The starting design is a 123-residue nanobody against a heavy-metal-associated domain-containing protein from Croceimicrobium. Its CDR2 lies across a target helix and the neighbouring strand, while CDR1 and CDR3 meet the same helix. All structures and binding outcomes here are predictions from modelled interfaces, not measurements.

Starting design: QVQLVESGGGLVQAGGSLRLSCAASGSILSYNIMGWYRQAPGKERELVAAIYKKGGTLYADSVKGRFTISRDNAKNTVYLQMNSLKPEDTAVYYCNFLDYEPVGDDLEYYAYWGKGTPVTVSS

Target: MQSLKFKSNIKCNGCIAKVGPELDALEGVKNWSVDLEDPNRIVSLDIEDIDVQTIKERVAKVGYSLEEI

Predicted complex (target, then binder):
Amino acid sequence: MQSLKFKSNIKCNGCIAKVGPELDALEGVKNWSVDLEDPNRIVSLDIEDIDVQTIKERVAKVGYSLEEI
Amino acid sequence: QVQLVESGGGLVQAGGSLRLSCAASGSILSYNIMGWYRQAPGKERELVAAIYKKGGTLYADSVKGRFTISRDNAKNTVYLQMNSLKPEDTAVYYCNFLDYEPVGDDLEYYAYWGKGTPVTVSS
């Protein structure tokens, strides 16, 4: 189990509503959260057996970006 | 179909706390969002909080820092801990269960609503 943090352009509840179902559907993502109060909109993921690139591509599909810290 | 059973509402003095519960049962899909909405008399129903299966949360600005949403995935139950209650929190609180499944590249959603549980915060 790896814990990773990302900067993101996720800035509102509507943005989370688009990204959240995609993250929930990824089997390798075990837990996620978004800190909307952080200026960088930090996304925290707990992952297992999944590439970071796969996650970034799935999030990009719904219009949002992740930059690994 | 999904059935929702709400509990935990009532009358409380300002500054007090309440904990709402909502248990979902029936034909539940693999992915779902659980949450709470509220409606005060003469006002539109508004989102209070929502929680995704893998832990992501949303809160209305008016409740951030005071309310905490959580869920128990084994019981398909969502909880809303409401602290530092104010008279403006007075409303009927509705449990919401948003089931969904992938269809091609899209997601299809099925929404279910509880009957509502009244919360009154006296000054």

Numbering is sequential along each chain, not by an antibody scheme. Binder Y52 rests against target I16, G20, P21, D24 and W32, and binder K54 hydrogen-bonds to the target backbone where the helix ends. Each design mutates the parent sequence, meaning the best binder so far.

Q: Binder G56 forms a backbone-to-backbone hydrogen bond with target W32. What is the predicted net effect of G56Y on binding?

A: A net gain. The tyrosine gives up that bond but lies against target I16, W32, S33 and V34 and hydrogen-bonds to the V34 backbone. Its ring probably covers nonpolar surface that glycine leaves open. G56Y joins the parent sequence.

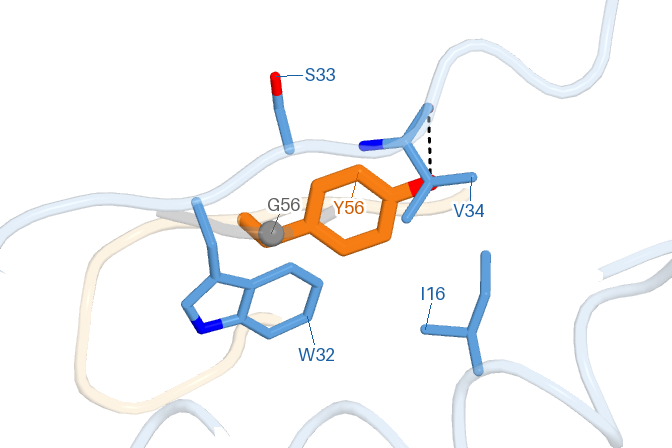
G56Y, with the old residue in gray, the new in orange, and target I16, W32, S33 and V34 in blue. These views use one predicted model apiece and draw its polar contacts as dashes; the text goes by what most predictions agree on, which may be fewer bonds.

Q: Binder Y52 hydrogen-bonds to the backbone of target I16 and A17, K53 meets target D24, and Y56 covers the strand. Will Y52F, K53R and Y56G let the binder engage more strongly?

A: No, about as strongly in the prediction, so the parent sequence stays. F52 keeps the ring contacts, and G56 regains its bond to target W32. The other mutations may offset the loss of Y56.

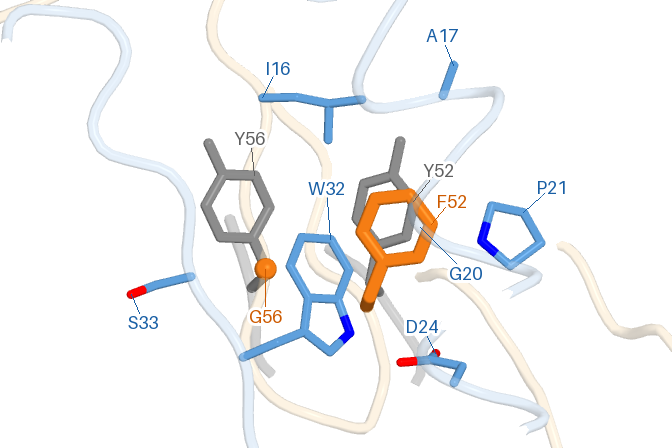
Y52F and Y56G beside target I16, G20, P21 and W32.

Q: Binder K54 bonds to the backbone of target L23, D24, L26 and V29, D105 bonds to target K61, and Y109 touches target P21. Do K54E, D105I and Y109T push affinity up or down?

A: Far down, by prediction, and the binder cannot be placed reliably. Backbone carbonyls at a helix end suit a positive charge, so glutamate is a plausible cause, though it is not tested alone.

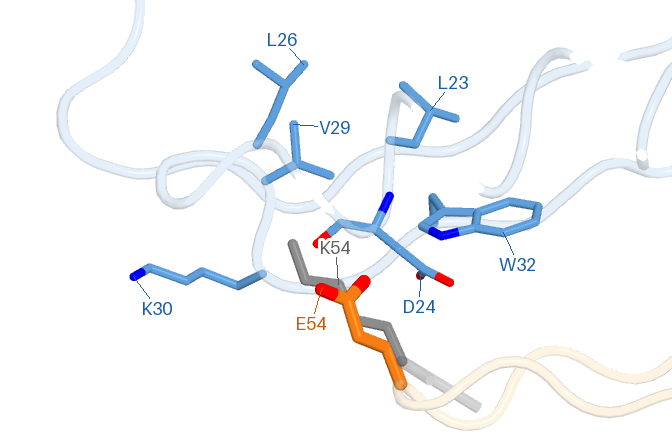
K54E laid onto the parent's pose near target L23, D24, L26 and V29.

Q: Binder Y31 touches target D24 and A25, K53 meets target D24, and Y56 lies on the strand. What is the net effect of Y31I, K53R and Y56G?

A: A predicted net loss. I31 touches target P21 and A25, the Y56 ring contacts vanish, and binder Y100 loses a hydrogen bond to target D24. This time nothing seems to make up for the missing ring.

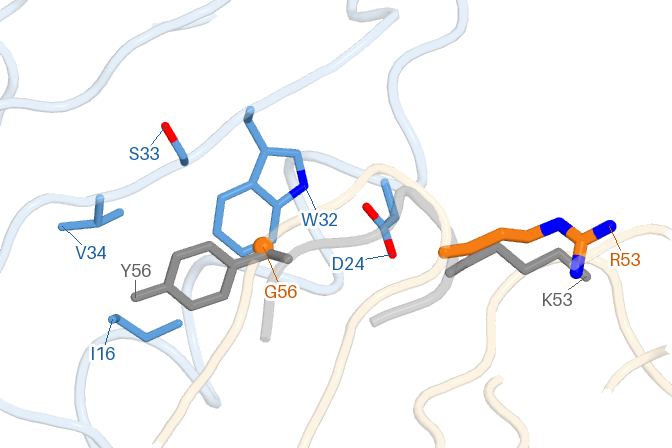
Y56G and K53R with target I16, D24, W32 and V34.

Q: Binder I33 and Y109 both touch target P21, and the D105 backbone bonds to target K61. Will I33G, D105Q and Y109F strengthen binding?

A: No, weaker binding is predicted. F109 reaches target P21 and E22, but G33 has no lasting contact and Q105 only grazes target K61. Glycine may also loosen CDR1.

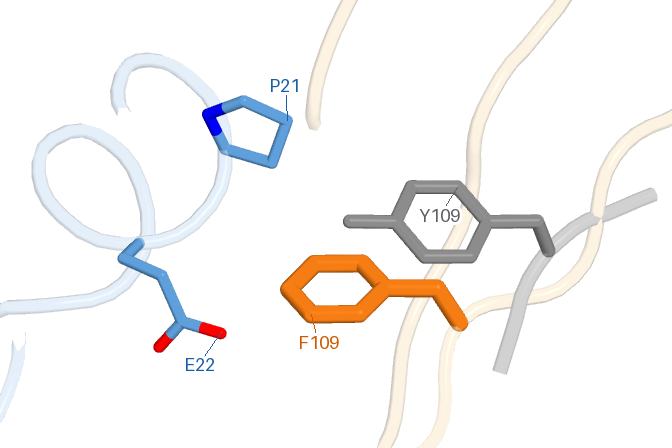
Y109F next to target P21 and E22.

Q: Binder S30 has no lasting contact, Y31 touches target D24 and A25, and Y52 bonds to the target helix backbone. Do S30R, Y31N and Y52F move predicted affinity up or down?

A: Up, and all three are carried forward. R30 stays free, N31 touches target D24, and F52 keeps the ring contacts, while binder K54 gains a salt bridge to target D24. The Y52 hydroxyl appears dispensable on this largely nonpolar patch, but no single mutation can take the credit.

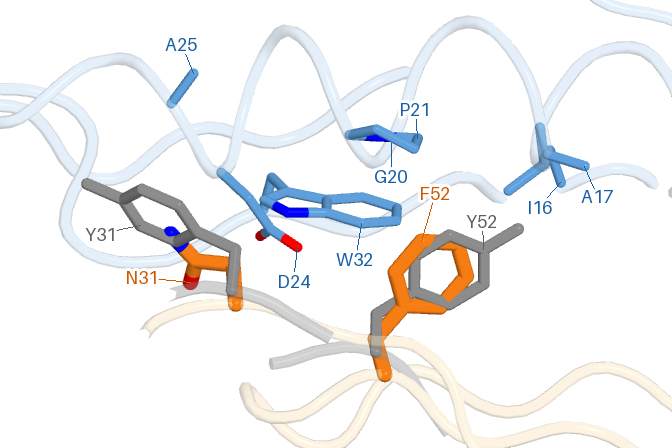
Y52F and Y31N with target I16, P21, D24, A25 and W32.

Q: Binder Y100 touches target P21 and hydrogen-bonds to target D24, D105 bonds to target K61, and Y109 touches target P21. What net effect do Y100L, D105S and Y109F have?

A: A net loss in modelled binding. S105 preserves the backbone bond, but L100 loses target D24 and F109 only brushes target P21. Leucine's lack of a polar tip may contribute.

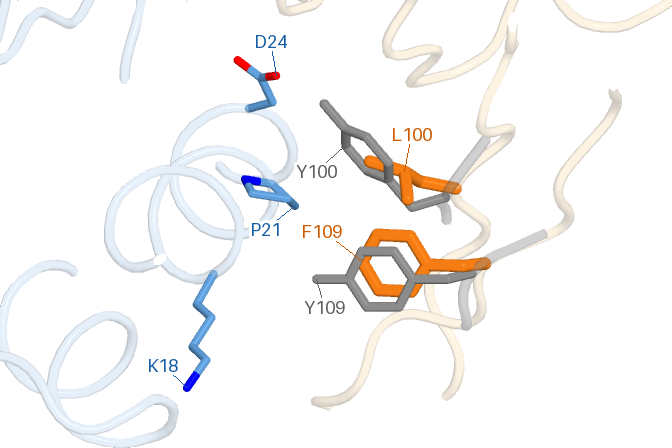
Y100L and Y109F near target K18, P21 and D24.

Q: Binder N31 touches target D24, the Y59 backbone bonds to target N13, and L107 rests on target P21 and E22. Will N31R, Y59V and L107N give a stronger hold?

A: No, a much weaker one is expected. R31 forms a salt bridge with target E27, but V59 and N107 scarcely reach their partners, and binder K54 and Y100 lose bonds to target D24. The new charge pair apparently cannot repay those losses.

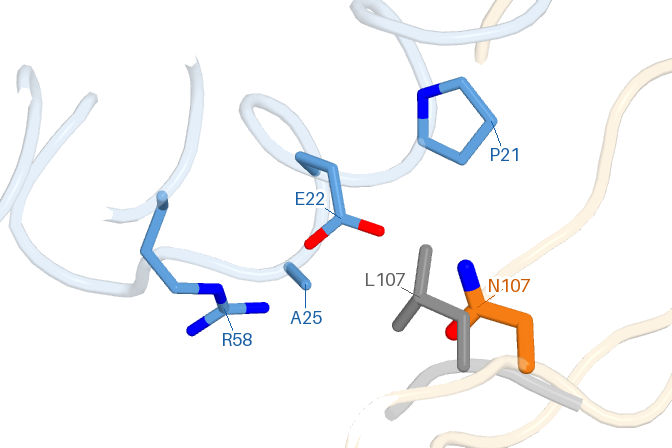
L107N beside target P21, E22, A25 and R58.

Q: Binder K54 pairs with target D24, Y56 covers the strand, and L107 touches target P21 and E22. Which way do K54Q, Y56L and L107W push affinity?

A: Sharply down in the prediction, with no dependable bound arrangement. Removing a charge and a ring while enlarging another contact residue may disturb too much at once.

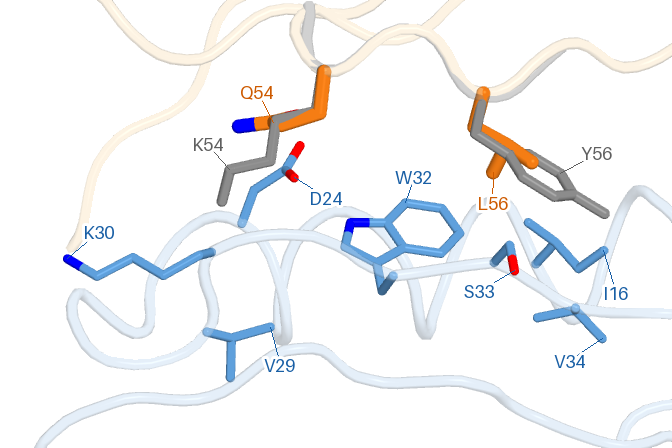
Y56L and K54Q laid onto the parent's pose by target I16, D24, V29 and W32.

Q: Binder Y59 bonds to target N13, Y100 meets target P21 and D24, and D106 forms a salt bridge with target K61. What is the net effect of Y59H, Y100K and D106Y?

A: A large predicted loss. H59 and Y106 make only glancing contact, and K100 retains just target P21. Salt bridges from binder K54 and K64 also disappear, so the cost probably reflects widespread loss of polar contacts.

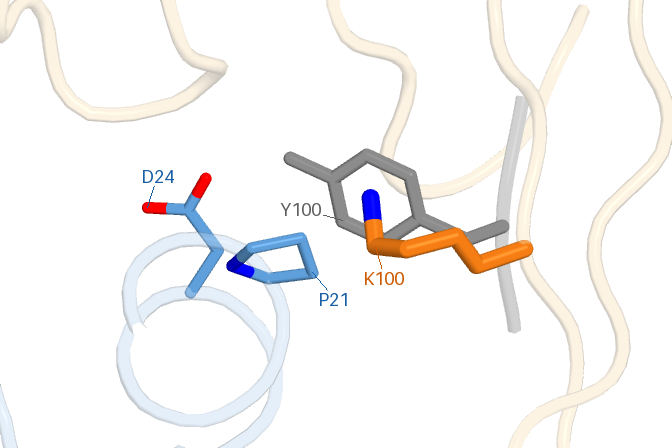
Y100K with target P21 and D24.

Q: Binder K53 now has no persistent target contact. Will K53R alone let the binder engage more strongly?

A: No, less strongly, as modelled. R53 skims target D24, while binder K54 trades its salt bridge with that residue for backbone hydrogen bonds. The contacts do not clearly explain the loss.

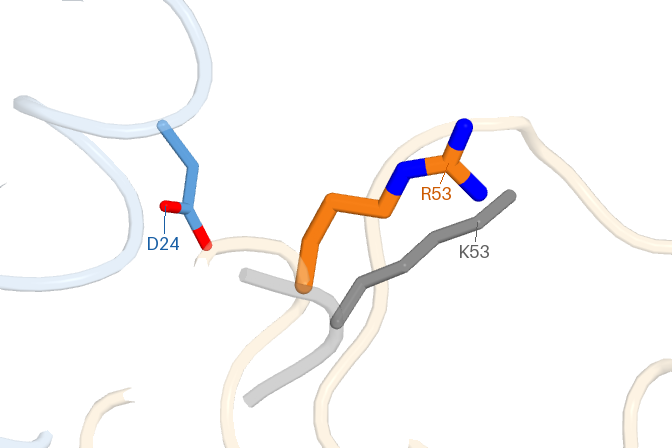
K53R beside target D24.

Q: Binder I33 grazes target P21, Y109 rests against it, and K53 remains free. Do I33T, K53R and Y109E send predicted affinity up or down?

A: Up, and all three enter the parent sequence. T33 still grazes target P21, E109 leaves the interface, and R53 lies against target D24, bonding to it through the binder backbone. Binder N31, F52 and K54 gain contacts along the helix, although K54 loses its salt bridge. Since K53R alone is unfavourable, the gain probably depends on the other mutations or on the combination.

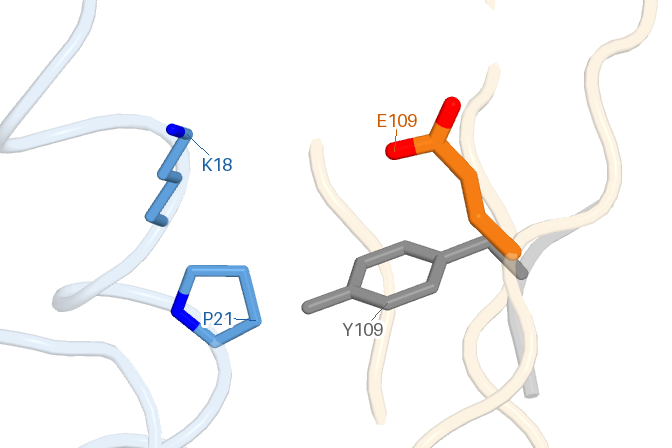
Y109E near target K18 and P21.

Q: Binder F52 sits between the helix and target W32, K54 bonds to the helix end, and Y56 covers the strand. What net effect follows from F52T, K54R and Y56G?

A: A large net loss is predicted, and no trustworthy pose emerges. Removing both rings probably strips the core of the interface, so the arginine cannot be judged separately.

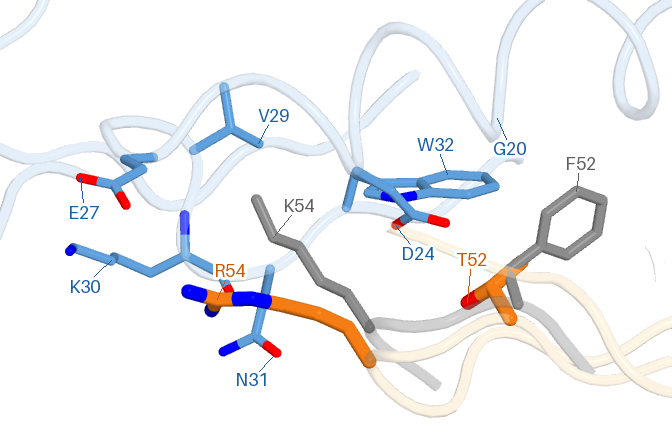
K54R and F52T laid onto the parent's pose near target G20, D24, V29 and W32.

Q: Binder N31 bonds to the backbone of target P21, R53 meets target D24, and L58 touches target N13 and I16. Will N31G, R53E and L58I tighten binding?

A: No, computed binding weakens. E53 and I58 keep the same partners, but G31 loses contact. That loss, or repulsion between binder E53 and target D24, could be responsible.

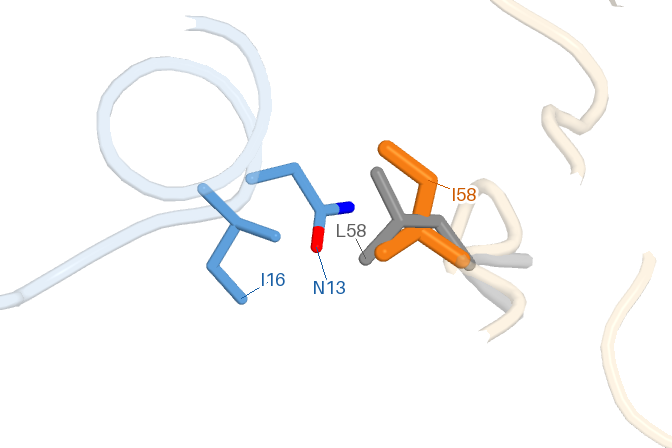
L58I with target N13 and I16.

Q: Binder N31 meets target P21 and D24, Y56 bonds to the backbone of target V34, and L58 touches target N13 and I16. Do N31S, Y56F and L58F raise or lower affinity?

A: They lower predicted affinity greatly. S31 disengages, F56 keeps the ring contacts without the hydrogen bond, and F58 additionally reaches target L36. The lost bonds may matter, as may the extra bulk at binder position 58.

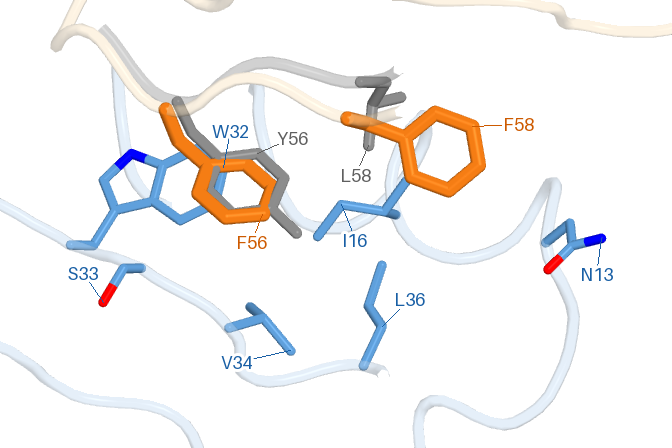
Y56F and L58F beside target N13, I16, V34 and L36.

Q: Binder L58 lies against target N13 and I16. What is the net effect of L58H alone?

A: A large loss in predicted binding. Histidine still touches target I16 and hydrogen-bonds to target N13, while binder N31 loses its bond to target P21. The site seems to prefer leucine's shape and nonpolar surface, perhaps because burying a polar ring costs more than the new bond returns.

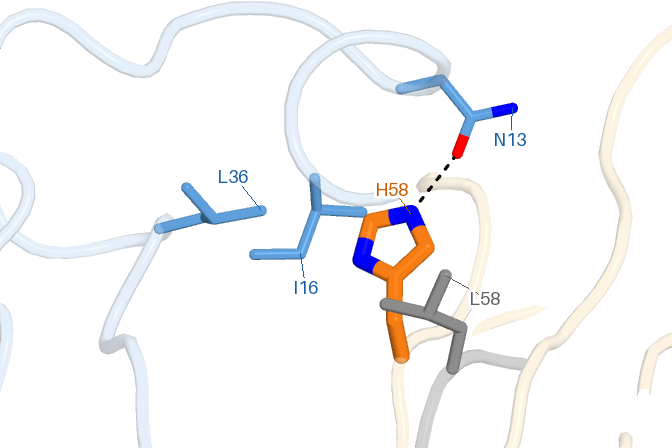
L58H near target N13, I16 and L36.

Q: Binder N31 and F52 contact the target helix, and Y56 the strand. Will N31Y, F52I and Y56G let the binder engage more strongly?

A: No, far less strongly by prediction, with no reliable placement. Isoleucine probably cannot replace the flat ring at binder position 52, at least when Y56 is also gone.

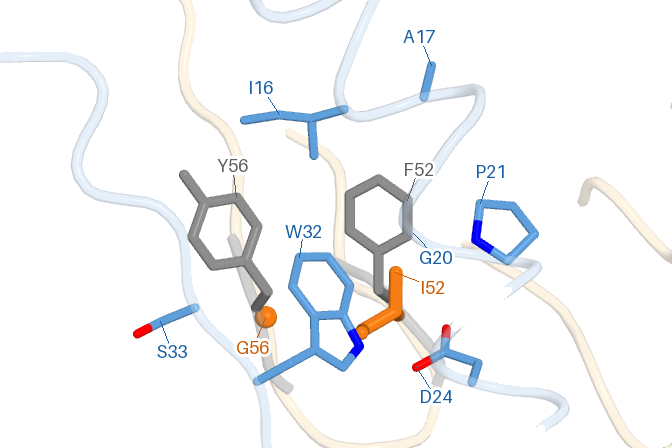
F52I and Y56G laid onto the parent's pose by target I16, G20, P21 and W32.

Q: Binder N31 bonds to target P21, Y56 spans target I16 and W32 through V34, and L58 touches target N13 and I16. Do N31W, Y56M and L58Q push affinity up or down?

A: Far down, as computed. W31 finds no stable partner, M56 reaches only target W32 and S33, and Q58 adds a hydrogen bond to target N13. Reduced strand coverage and another polar replacement for leucine are likely contributors.

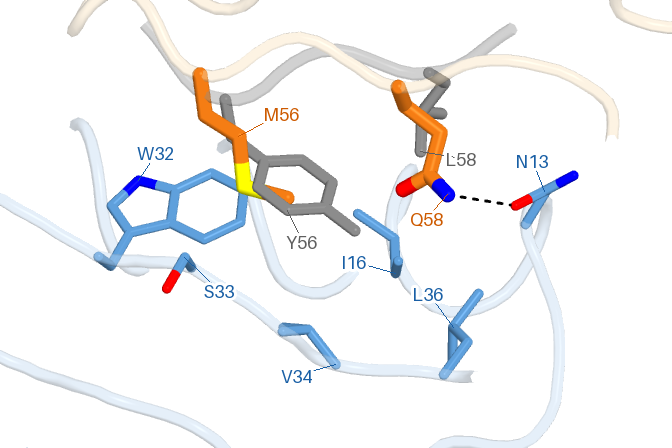
Y56M and L58Q with target N13, I16, W32, S33 and V34.

The best design overall carries S30R, Y31N, I33T, Y52F, K53R, G56Y and Y109E. It is predicted to bind far better than the start, with a confidently modelled interface.

Final design: QVQLVESGGGLVQAGGSLRLSCAASGSILRNNTMGWYRQAPGKERELVAAIFRKGYTLYADSVKGRFTISRDNAKNTVYLQMNSLKPEDTAVYYCNFLDYEPVGDDLEEYAYWGKGTPVTVSS

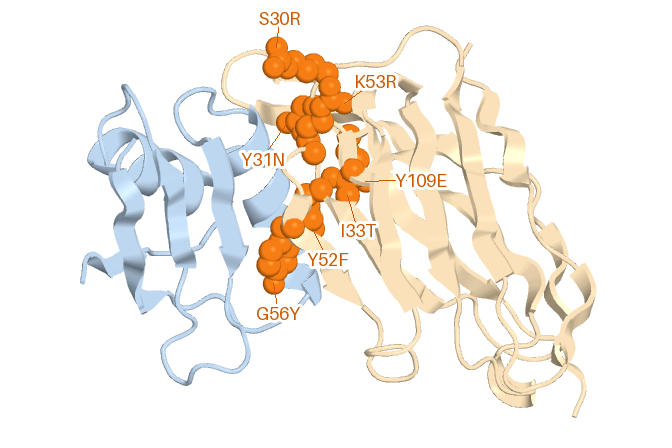
The whole final complex, with the target pale blue, the binder pale orange and side chains that differ from the start as orange spheres.

The predictions favor an interface carried by binder CDR2. They prefer an aromatic ring at 52 over target I16, G20, P21 and W32, tyrosine at 56 along the strand, and leucine at 58 against target N13 and I16. Single mutations support the choices at 56 and 58. Lysine at 54 suits the backbone at the helix end, and every design replacing it fares far worse, though always with other mutations present.

Around that core, the favored binder keeps N31 near target P21 and D24, Y100 and L107 on target P21, and the D105 backbone bonded to target K61. The predictions argue against removing both CDR2 rings, placing a polar residue at 58, or giving up established contacts for an extra hydrogen bond or peripheral salt bridge.